# Editing a helical minibinder against a Cytophagales DUF4890 protein

The surface covered by the binder was a largely helical face of a DUF4890 domain-containing protein from Cytophagales, where flexible, nonpolar methionines lay among positively charged lysines and arginines. The binder had 63 residues, forming two helices joined by a loop.

Target sequence: MKRTLLIAAIFSLTIFAVSAQRGHQKTMQSPEERAEKMTSKMTEQLELSEDQKKQIYQINLENATKRQAEMEARKEEMQAKRTAMMEKNKDQQEQIEAVLTPEQKTKWMELKDENREKRNTIRDARQNPDREKFQQRRKRPSRDK

Starting binder: SLEELEEEFNEMMDDLEEEMDELLEENADDDEMLEEIAEYFMEKFMEMDQKHFDKMVDAMFNQ

Structure prediction before any mutation:
């Protein structure tokens, strides 16, 4: 019992220190902050004893830590999707360029640069930062079907 | 109910993820844009997650 609580506390301190090093993210409370907030609300509403508060805090911390791990997994999945798109495009570009003459390759690169500049120009002209940031919402017209 | 809030959150996250996937595919030829898209949606996911936590706390204790 007591050694188990001490080991859990040491583990929690280690995780807390690592989270603090990563915790310059300004939009999410840390697992410890979330557990504190939930436990404080429960203590107020249920009049928890100090021993109950300690146990409830650990439960809430475990849940909050699990949700943070799920967000980190989502971040990793997003990076994998980004990498897969880059590799898909690179493979396609290599196949196209292998068929082109040097003069055609130069023109191809110019066309790709023009398309990129058009997207950037549309992006810069927007007013709504959340939805207009990317300008490439062509999927909206297809909803009419 | 807390269950309805969780379902709503999951639907919103799925919708954001679908929008991100479409934008990544449309901009696959632009590494700088891919990075911007990933950062934008990561921030949106984190904001949604924090809002969801706040809603759950409020629904549990403040009605």
């Amino acid at each position: 019992m007591k050694r188990t609580l001490l080991i859990a506390a040491i583990f929690s301190l280690t995780i807390f220190a690592v989270s603090a090093q990563r915790g310059h993210q300004k939009t999410m409370q840390s697992p410890e902050e979330r557990a504190e907030k939930m436990t404080s609300k429960m203590t107020e509403q249920l009049e928890l004893s100090e021993d109950q508060k300690k146990q409830i805090y650990q439960i809430n911390l475990e849940n909050a830590t699990k949700r943070q791990a799920e967000m980190e997994a989502r971040k990793e999945e997003m990076q994998a999707k980004r990498t897969a798109m880059m590799e898909k495009n690179k493979d396609q570009q290599e196949q196209i360029e292998a068929v082109l003459t040097p003069e055609q390759k130069t023109k191809w690169m110019e066309l790709k640069d023009e398309n990129r500049e058009k997207r950037n120009t549309i992006r810069d002209a927007r007013q709504n930062p959340d939805r207009e940031k990317f300008q490439q919402r062509r999927k909206r017209p297809s909803r009419d079907k | 109910s807390l269950e309805e809030l969780e379902e709503e959150f999951n639907e919103m996250m799925d919708d954001l993820e679908e929008e991100m996937d479409e934008l990544l595919e449309e901009n696959a030829d632009d590494d700088e844009m891919l990075e911007e898209i990933a950062e934008y949606f990561m921030e949106k996911f984190m904001e949604m997650d924090q809002k969801h936590f706040d809603k759950m706390v409020d629904a549990m204790f403040n009605q």

At the start, nonpolar binder side chains rested on target M38, M71, M78, M85 and M86, while acidic ones paired with target residues including R34, R74, K81 and R119. All structures and binding outcomes described here were computed, and none was measured. Each mutant was compared with the template, the best design up to that point, and every edit refers to the binder.

## 1. D21E/E25D

Predicted affinity was lower for D21E/E25D. Binder E21 kept the salt bridge to target K81, but the shorter D25 lost its bridge to target K88 and only grazed M85. Reduced reach at position 25 may have mattered, although neither edit was tested alone.

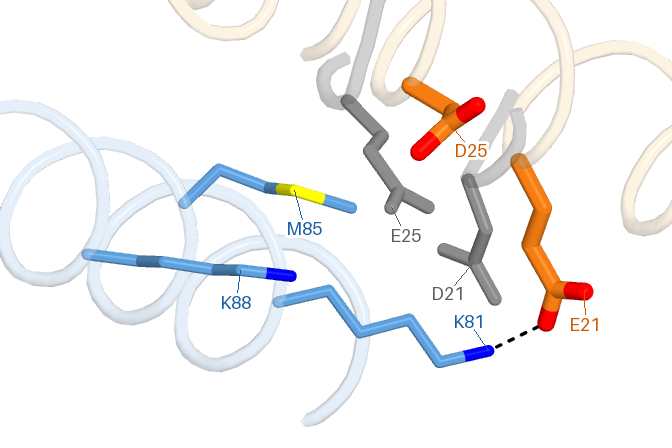
D21E/E25D near target K81, M85 and K88, with old side chains gray, new ones orange and target residues blue. Throughout, dashed lines are the polar contacts of just the one model drawn; the description keeps to bonds found in a majority of the models.

## 2. A28D/D49Y/F53Y

A28D/D49Y/F53Y was predicted to impair binding severely, and no reliable pose emerged. In the template, binder A28 lay against target M85, D49 paired with target R34, and F53 packed on that same arginine. Removing the charge partner of R34 was one plausible cause.

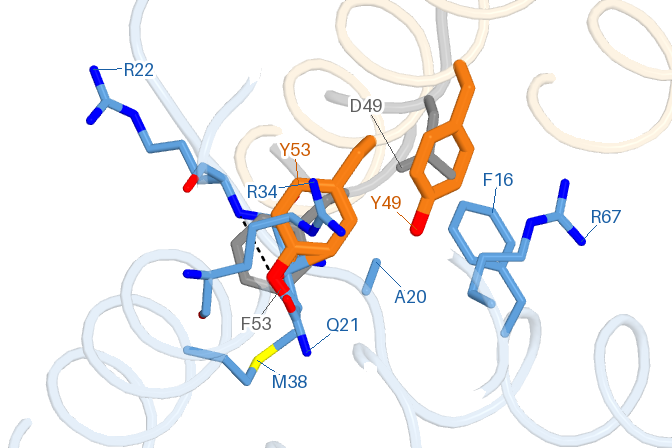
D49Y/F53Y with target residues including R34, M38 and R67.

## 3. E6M/E19L/F53H

E6M/E19L/F53H was computed to be strongly unfavorable. Binder M6 could not preserve the salt bridge to target R67, though H53 still lay against target R34. L19 gained packing on target N128, D130 and R131, but the pose shifted and binder F45 left target M71. The new contacts apparently did not compensate.

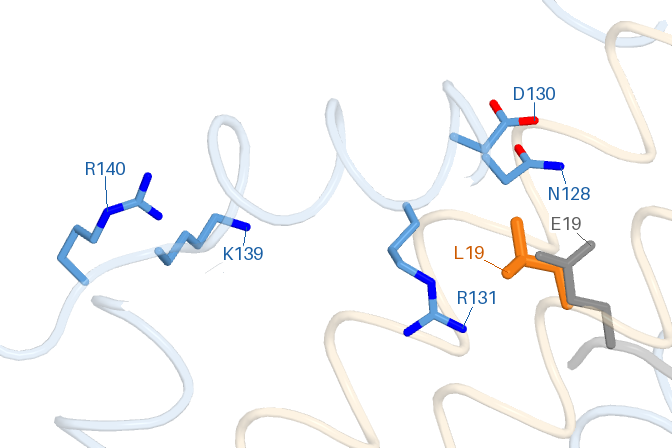
E19L beside target N128, D130 and R131.

## 4. E17M/I37M

E17M/I37M lowered predicted affinity. Binder E17 had formed salt bridges with target R74 and K81, despite the like-charged E77 nearby. In a shifted pose, methionine offered only packing on target E77, M78 and K81. Position 37 had no stable contact either way, making the lost charge pairing the likelier explanation.

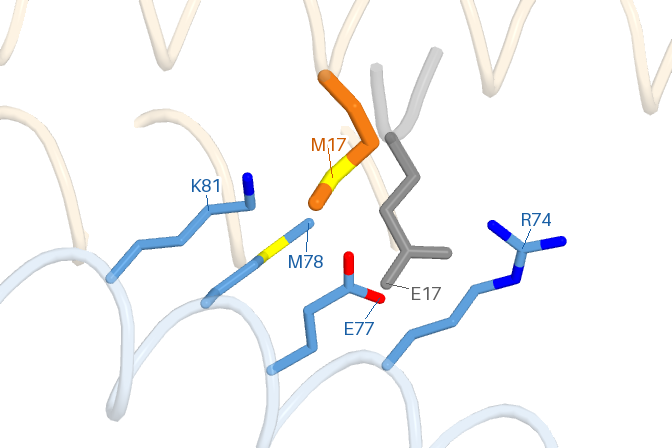
E17M among target R74, E77, M78 and K81.

## 5. E6D/E36Y/K44N

Predicted affinity was far lower with E6D/E36Y/K44N, which could not be placed on the target with confidence. Binder E6 and E36 had paired with target R67 and R123, respectively, whereas K44 had no persistent partner. Shortening one acid and removing the other may have weakened both ends of the interface.

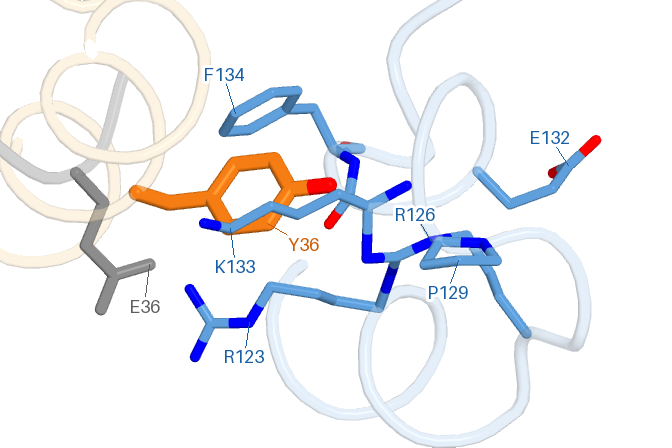
E36Y, laid onto the template's pose, with target residues including R123 and F134.

## 6. L24W/E43H/H52W

L24W/E43H/H52W left predicted affinity essentially unchanged. Binder W24 extended the leucine's packing on target K81 to M78 and R82, H43 hydrogen-bonded to target T27, and W52 lay against target R67. Packing was lost elsewhere, including that of binder V57 on target M38, which may have offset the gains.

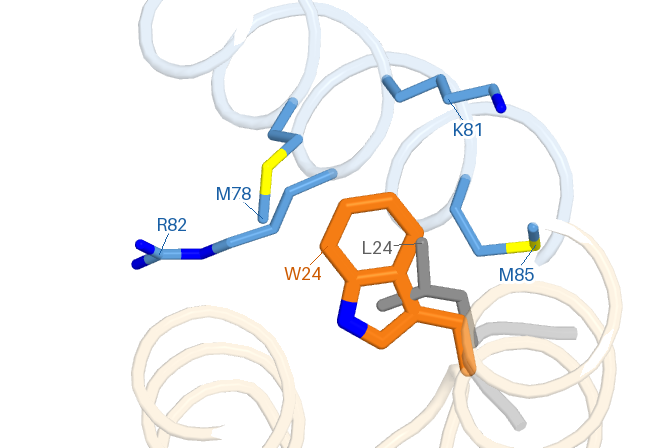
L24W beside target M78, K81, R82 and M85.

## 7. E6D/L34P

E6D/L34P was predicted to impair binding. The shorter binder D6 lost the salt bridge to target R67. P34 still touched target M86, but proline lacks a backbone NH and may have disturbed the second helix. The pose moved, and binder E25 and D31 lost their packing on target M85 and M86, respectively.

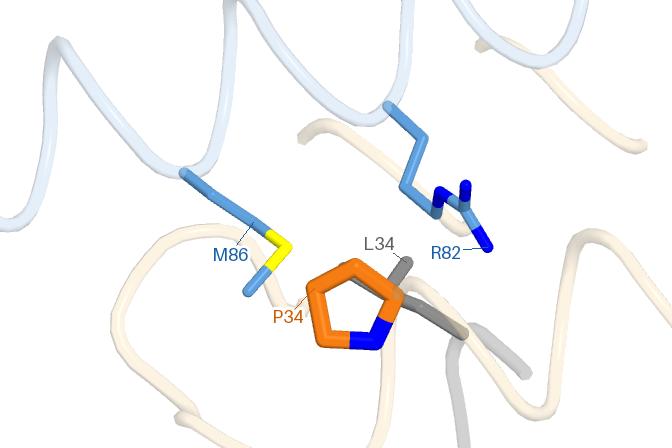
L34P near target R82 and M86.

## 8. A28P/M33R/L34R

The computed effect of A28P/M33R/L34R was unfavorable. Binder P28 exchanged packing on target M85 for a backbone hydrogen bond to N89. The new arginines kept their predecessors' packing, but binder R33 put a positive charge beside target R123, probably causing repulsion. Binder N27 and D29 also lost target R119, and F45 lost target M71.

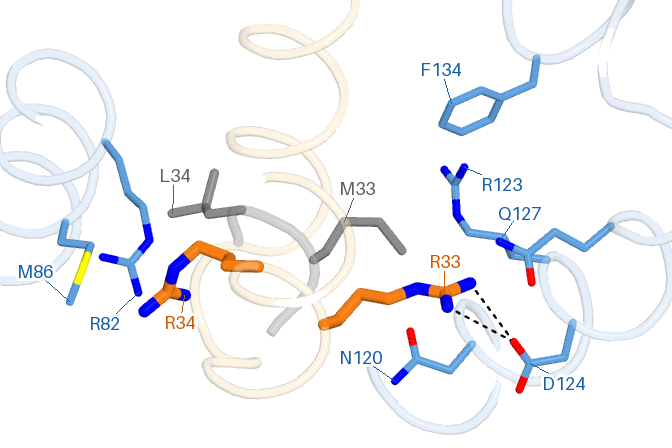
M33R/L34R with target residues including R82, M86 and R123.

## 9. E17S/N27K/K44T

For E17S/N27K/K44T, predicted affinity was lower. Binder S17 made a hydrogen bond to target K81 in place of the salt bridges to R74 and K81. In the shifted pose, K27 lost the asparagine's hydrogen bond to target R119, and T44 only brushed target R131. The result again suggested a need for negative charge at position 17.

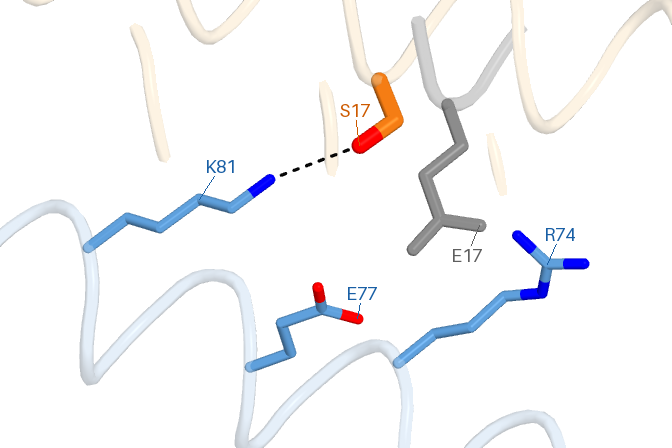
E17S near target R74, E77 and K81.

## 10. F9Y/E22R

F9Y/E22R was predicted to improve binding and became the template. The edited residues' contacts did not explain this: binder Y9 only skimmed target R67 and M71, and R22 gave up a marginal contact with target K139. The benefit may have come from the altered pose, in which binder F53 gained packing on target K37 and the backbone of E26 replaced N27 in hydrogen-bonding to target R119.

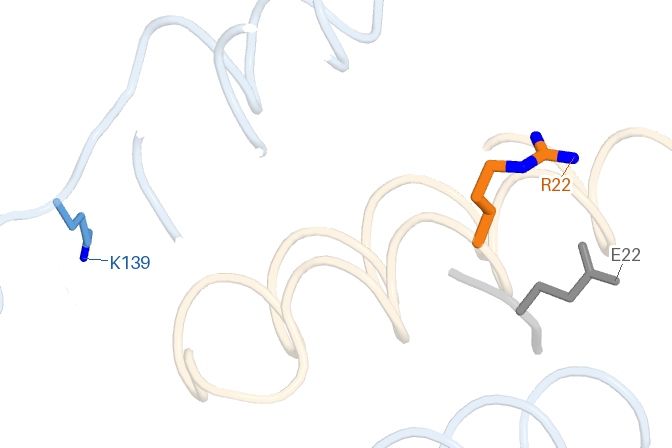
E22R with target K139.

## 11. E17Q/A28P

E17Q/A28P was computed to be unfavorable. Binder Q17 hydrogen-bonded to target R74 but formed no salt bridge, and the pose shifted. P28, like the alanine in this template, only grazed target M85 and N89. Since glutamine nearly matches glutamate in size, the comparison pointed to charge, though a backbone effect of the proline remained possible.

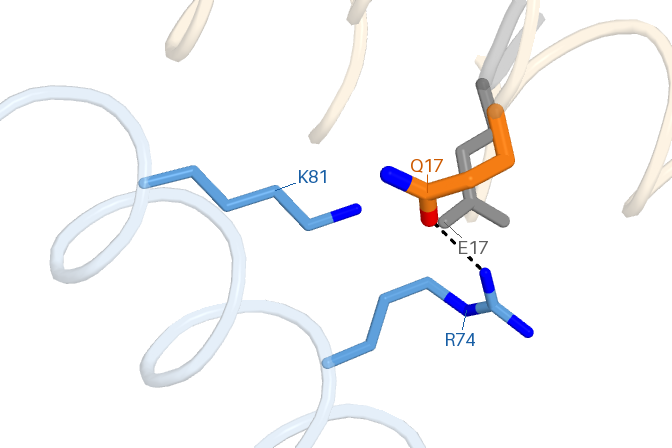
E17Q near target R74 and K81.

## 12. L23E/E32D

L23E/E32D had no clear effect on predicted affinity. Binder position 23 stayed in marginal contact with target R123, and D32 lost the glutamate's packing on target K139. The backbone bond from binder E26 to target R119 also disappeared, suggesting that these contacts contributed little.

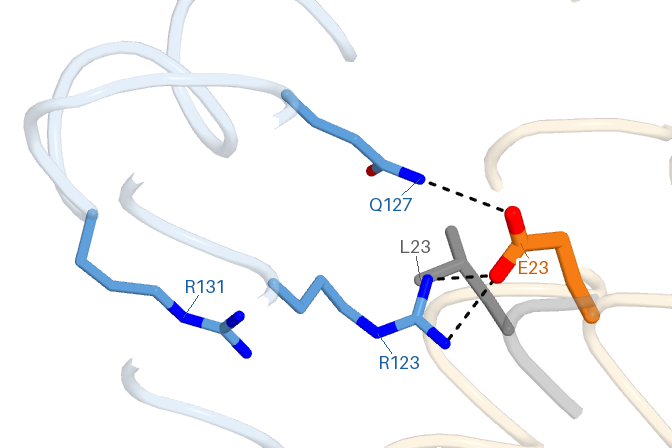
L23E near target R123, Q127 and R131.

## 13. E19Q/D21E/L34F

Predicted affinity fell sharply with E19Q/D21E/L34F. Binder Q19 packed on target Q135, E21 retained the bridge to target K81, and F34 added target M85 to the leucine's partners, R82 and M86. However, the pose changed, and binder D31, F53 and M60 lost packing on target M86, K37 and M42, respectively. The bulkier ring may have displaced the helix, but the contacts did not account for so large a drop.

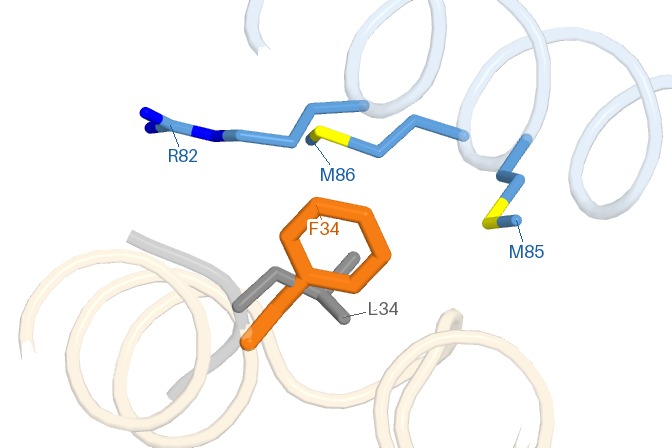
L34F against target R82, M85 and M86.

## 14. A38V/M42Y/M46Q

Predicted affinity was higher for A38V/M42Y/M46Q, which was carried forward as the template. Binder V38 reached target R82 as well as M78, and Y42 added target M71 to the existing packing on K75 and M78. Q46 kept target M28 and M71 but released T27. As the pose adjusted, binder F61 gained target M38 and N27 regained target R119. Fuller coverage of the methionine-rich patch was a plausible reason, though no single edit could be credited.

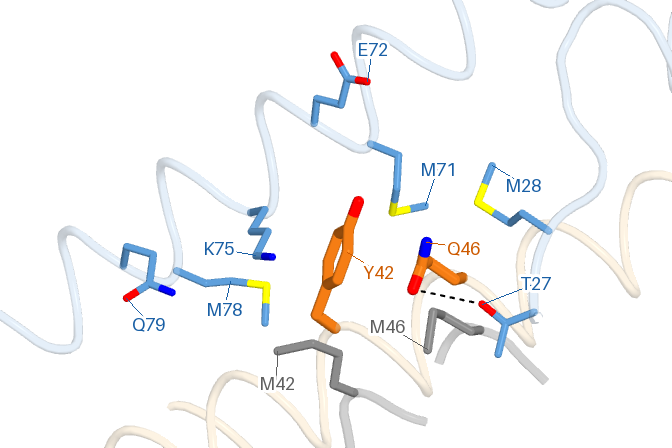
M42Y/M46Q with target residues including M28, M71, K75 and M78.

## 15. L23A/E26L

With L23A/E26L, predicted affinity stayed about the same. Binder A23 lost a faint contact with target F11, and L26 brushed target R119 as the glutamate had. Although the pose shifted, both side chains appeared peripheral.

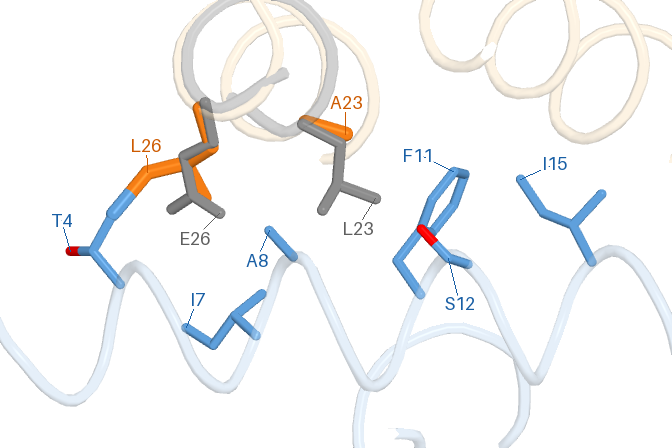
L23A/E26L with target residues including I7, F11 and I15.

## 16. E39D/Y42E

E39D/Y42E was predicted to impair binding. The shorter binder D39 lost the salt bridge to target R22. E42 kept target K75 and M78 and hydrogen-bonded to Q79, but left M71, as did binder F45 and Q46 in the shifted pose. A carboxylate probably suited this patch less well than methionine or an aromatic ring.

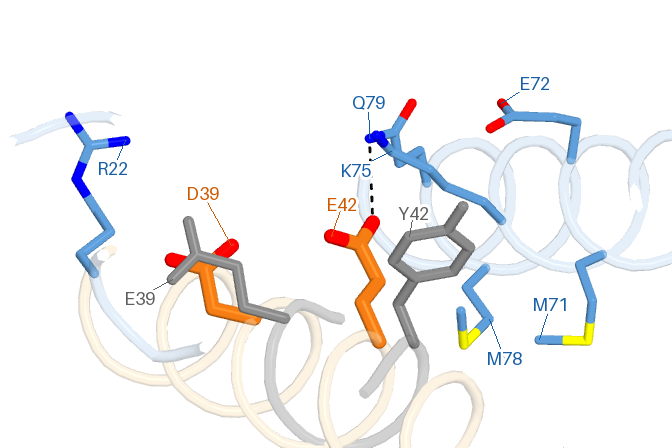
E39D/Y42E with target residues including R22, M71, K75, M78 and Q79.

## 17. R22Y/M60V

R22Y/M60V was computed to be roughly neutral. Binder Y22 gained packing on target I7, while the smaller V60 scarcely reached target M38, which binder F61 also left as the pose moved. These changes may have cancelled, and arginine did not appear essential at binder position 22.

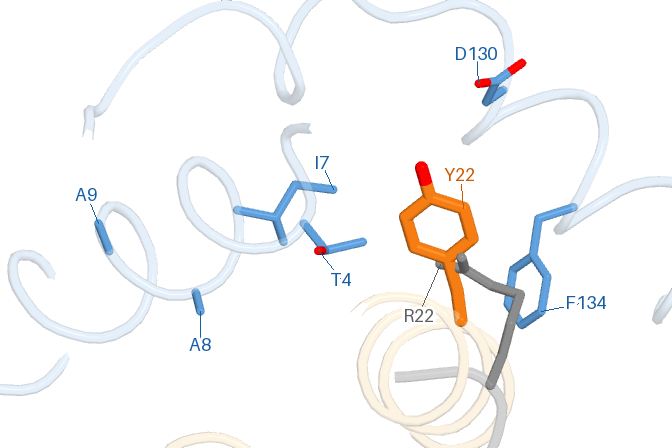
R22Y with target residues including T4, I7 and A8.

## 18. D29E/K44W

D29E/K44W gave a lower predicted affinity. In the binder's loop, D29 had formed salt bridges with target R116 and R119 and a backbone hydrogen bond to R116. E29 merely brushed target N89, and W44 found no lasting partner. Other salt bridges formed, but binder D49 lost its bridge to target R67. The loop seemed to need aspartate's shorter geometry as well as its charge.

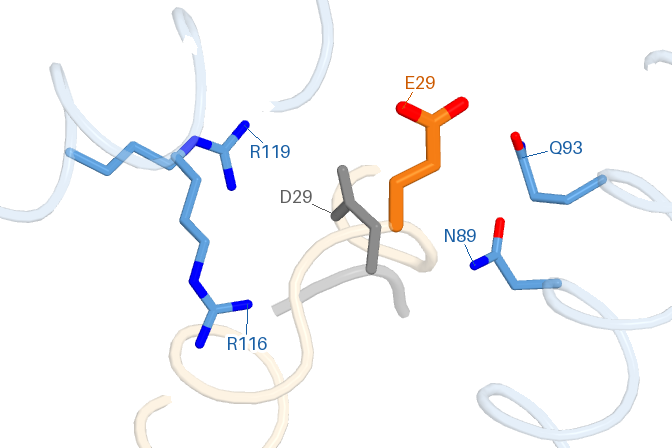
D29E with target N89, Q93, R116 and R119.

## 19. L16I/D30Y

Predicted affinity was little altered by L16I/D30Y. Binder position 16 remained without a stable contact. Y30 gave up the salt bridge to target R123 but packed on R116, R119 and N120 and hydrogen-bonded to N120. Binder E36 took over the pairing with R123, which may have compensated.

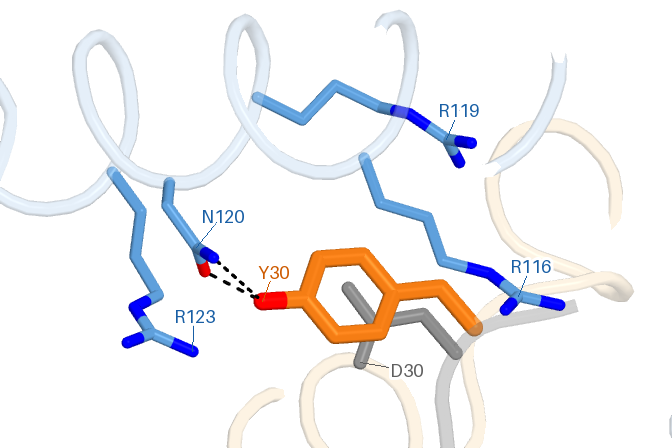
D30Y among target R116, R119, N120 and R123.

## What the predictions favored

The best design was mutant 14, carrying F9Y/E22R/A38V/M42Y/M46Q. Its interface was modelled with confidence, and its predicted affinity exceeded that of the starting binder.

Final binder: SLEELEEEYNEMMDDLEEEMDRLLEENADDDEMLEEIVEYFYEKFQEMDQKHFDKMVDAMFNQ

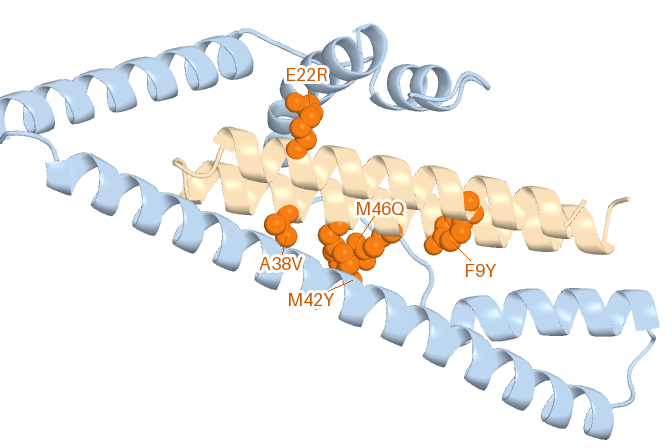
The final complex, with the target pale blue, the binder pale orange and side chains that differ from the start as orange spheres.

The predictions favored nonpolar or aromatic cover over target M71 and M78, supplied by binder M20, V38, Y42 and F45. Every mutant reported to lose the packing of F45 on M71 had lower predicted affinity. Leucine was preferred at binder position 34, against target R82 and M86, and phenylalanine at 53, against target R34 and K37. Binder V57 and F61 extended the packing to target K41.

Around this core, the predictions favored acids of suitable length: binder E17 for target R74 and K81, D29 for target R116 and R119, and probably D49 for target R34 and R67. Binder positions 23, 26 and 30 tolerated quite different side chains, and extra contacts alone did not ensure higher predicted affinity.

Because all edits came in groups, these assignments remained inferences. The changes that the predictions argued against were neutralizing E17, lengthening D29, shortening E25 or E39, replacing L34 or F53, putting an acid at position 42, and placing a positive charge beside target R123.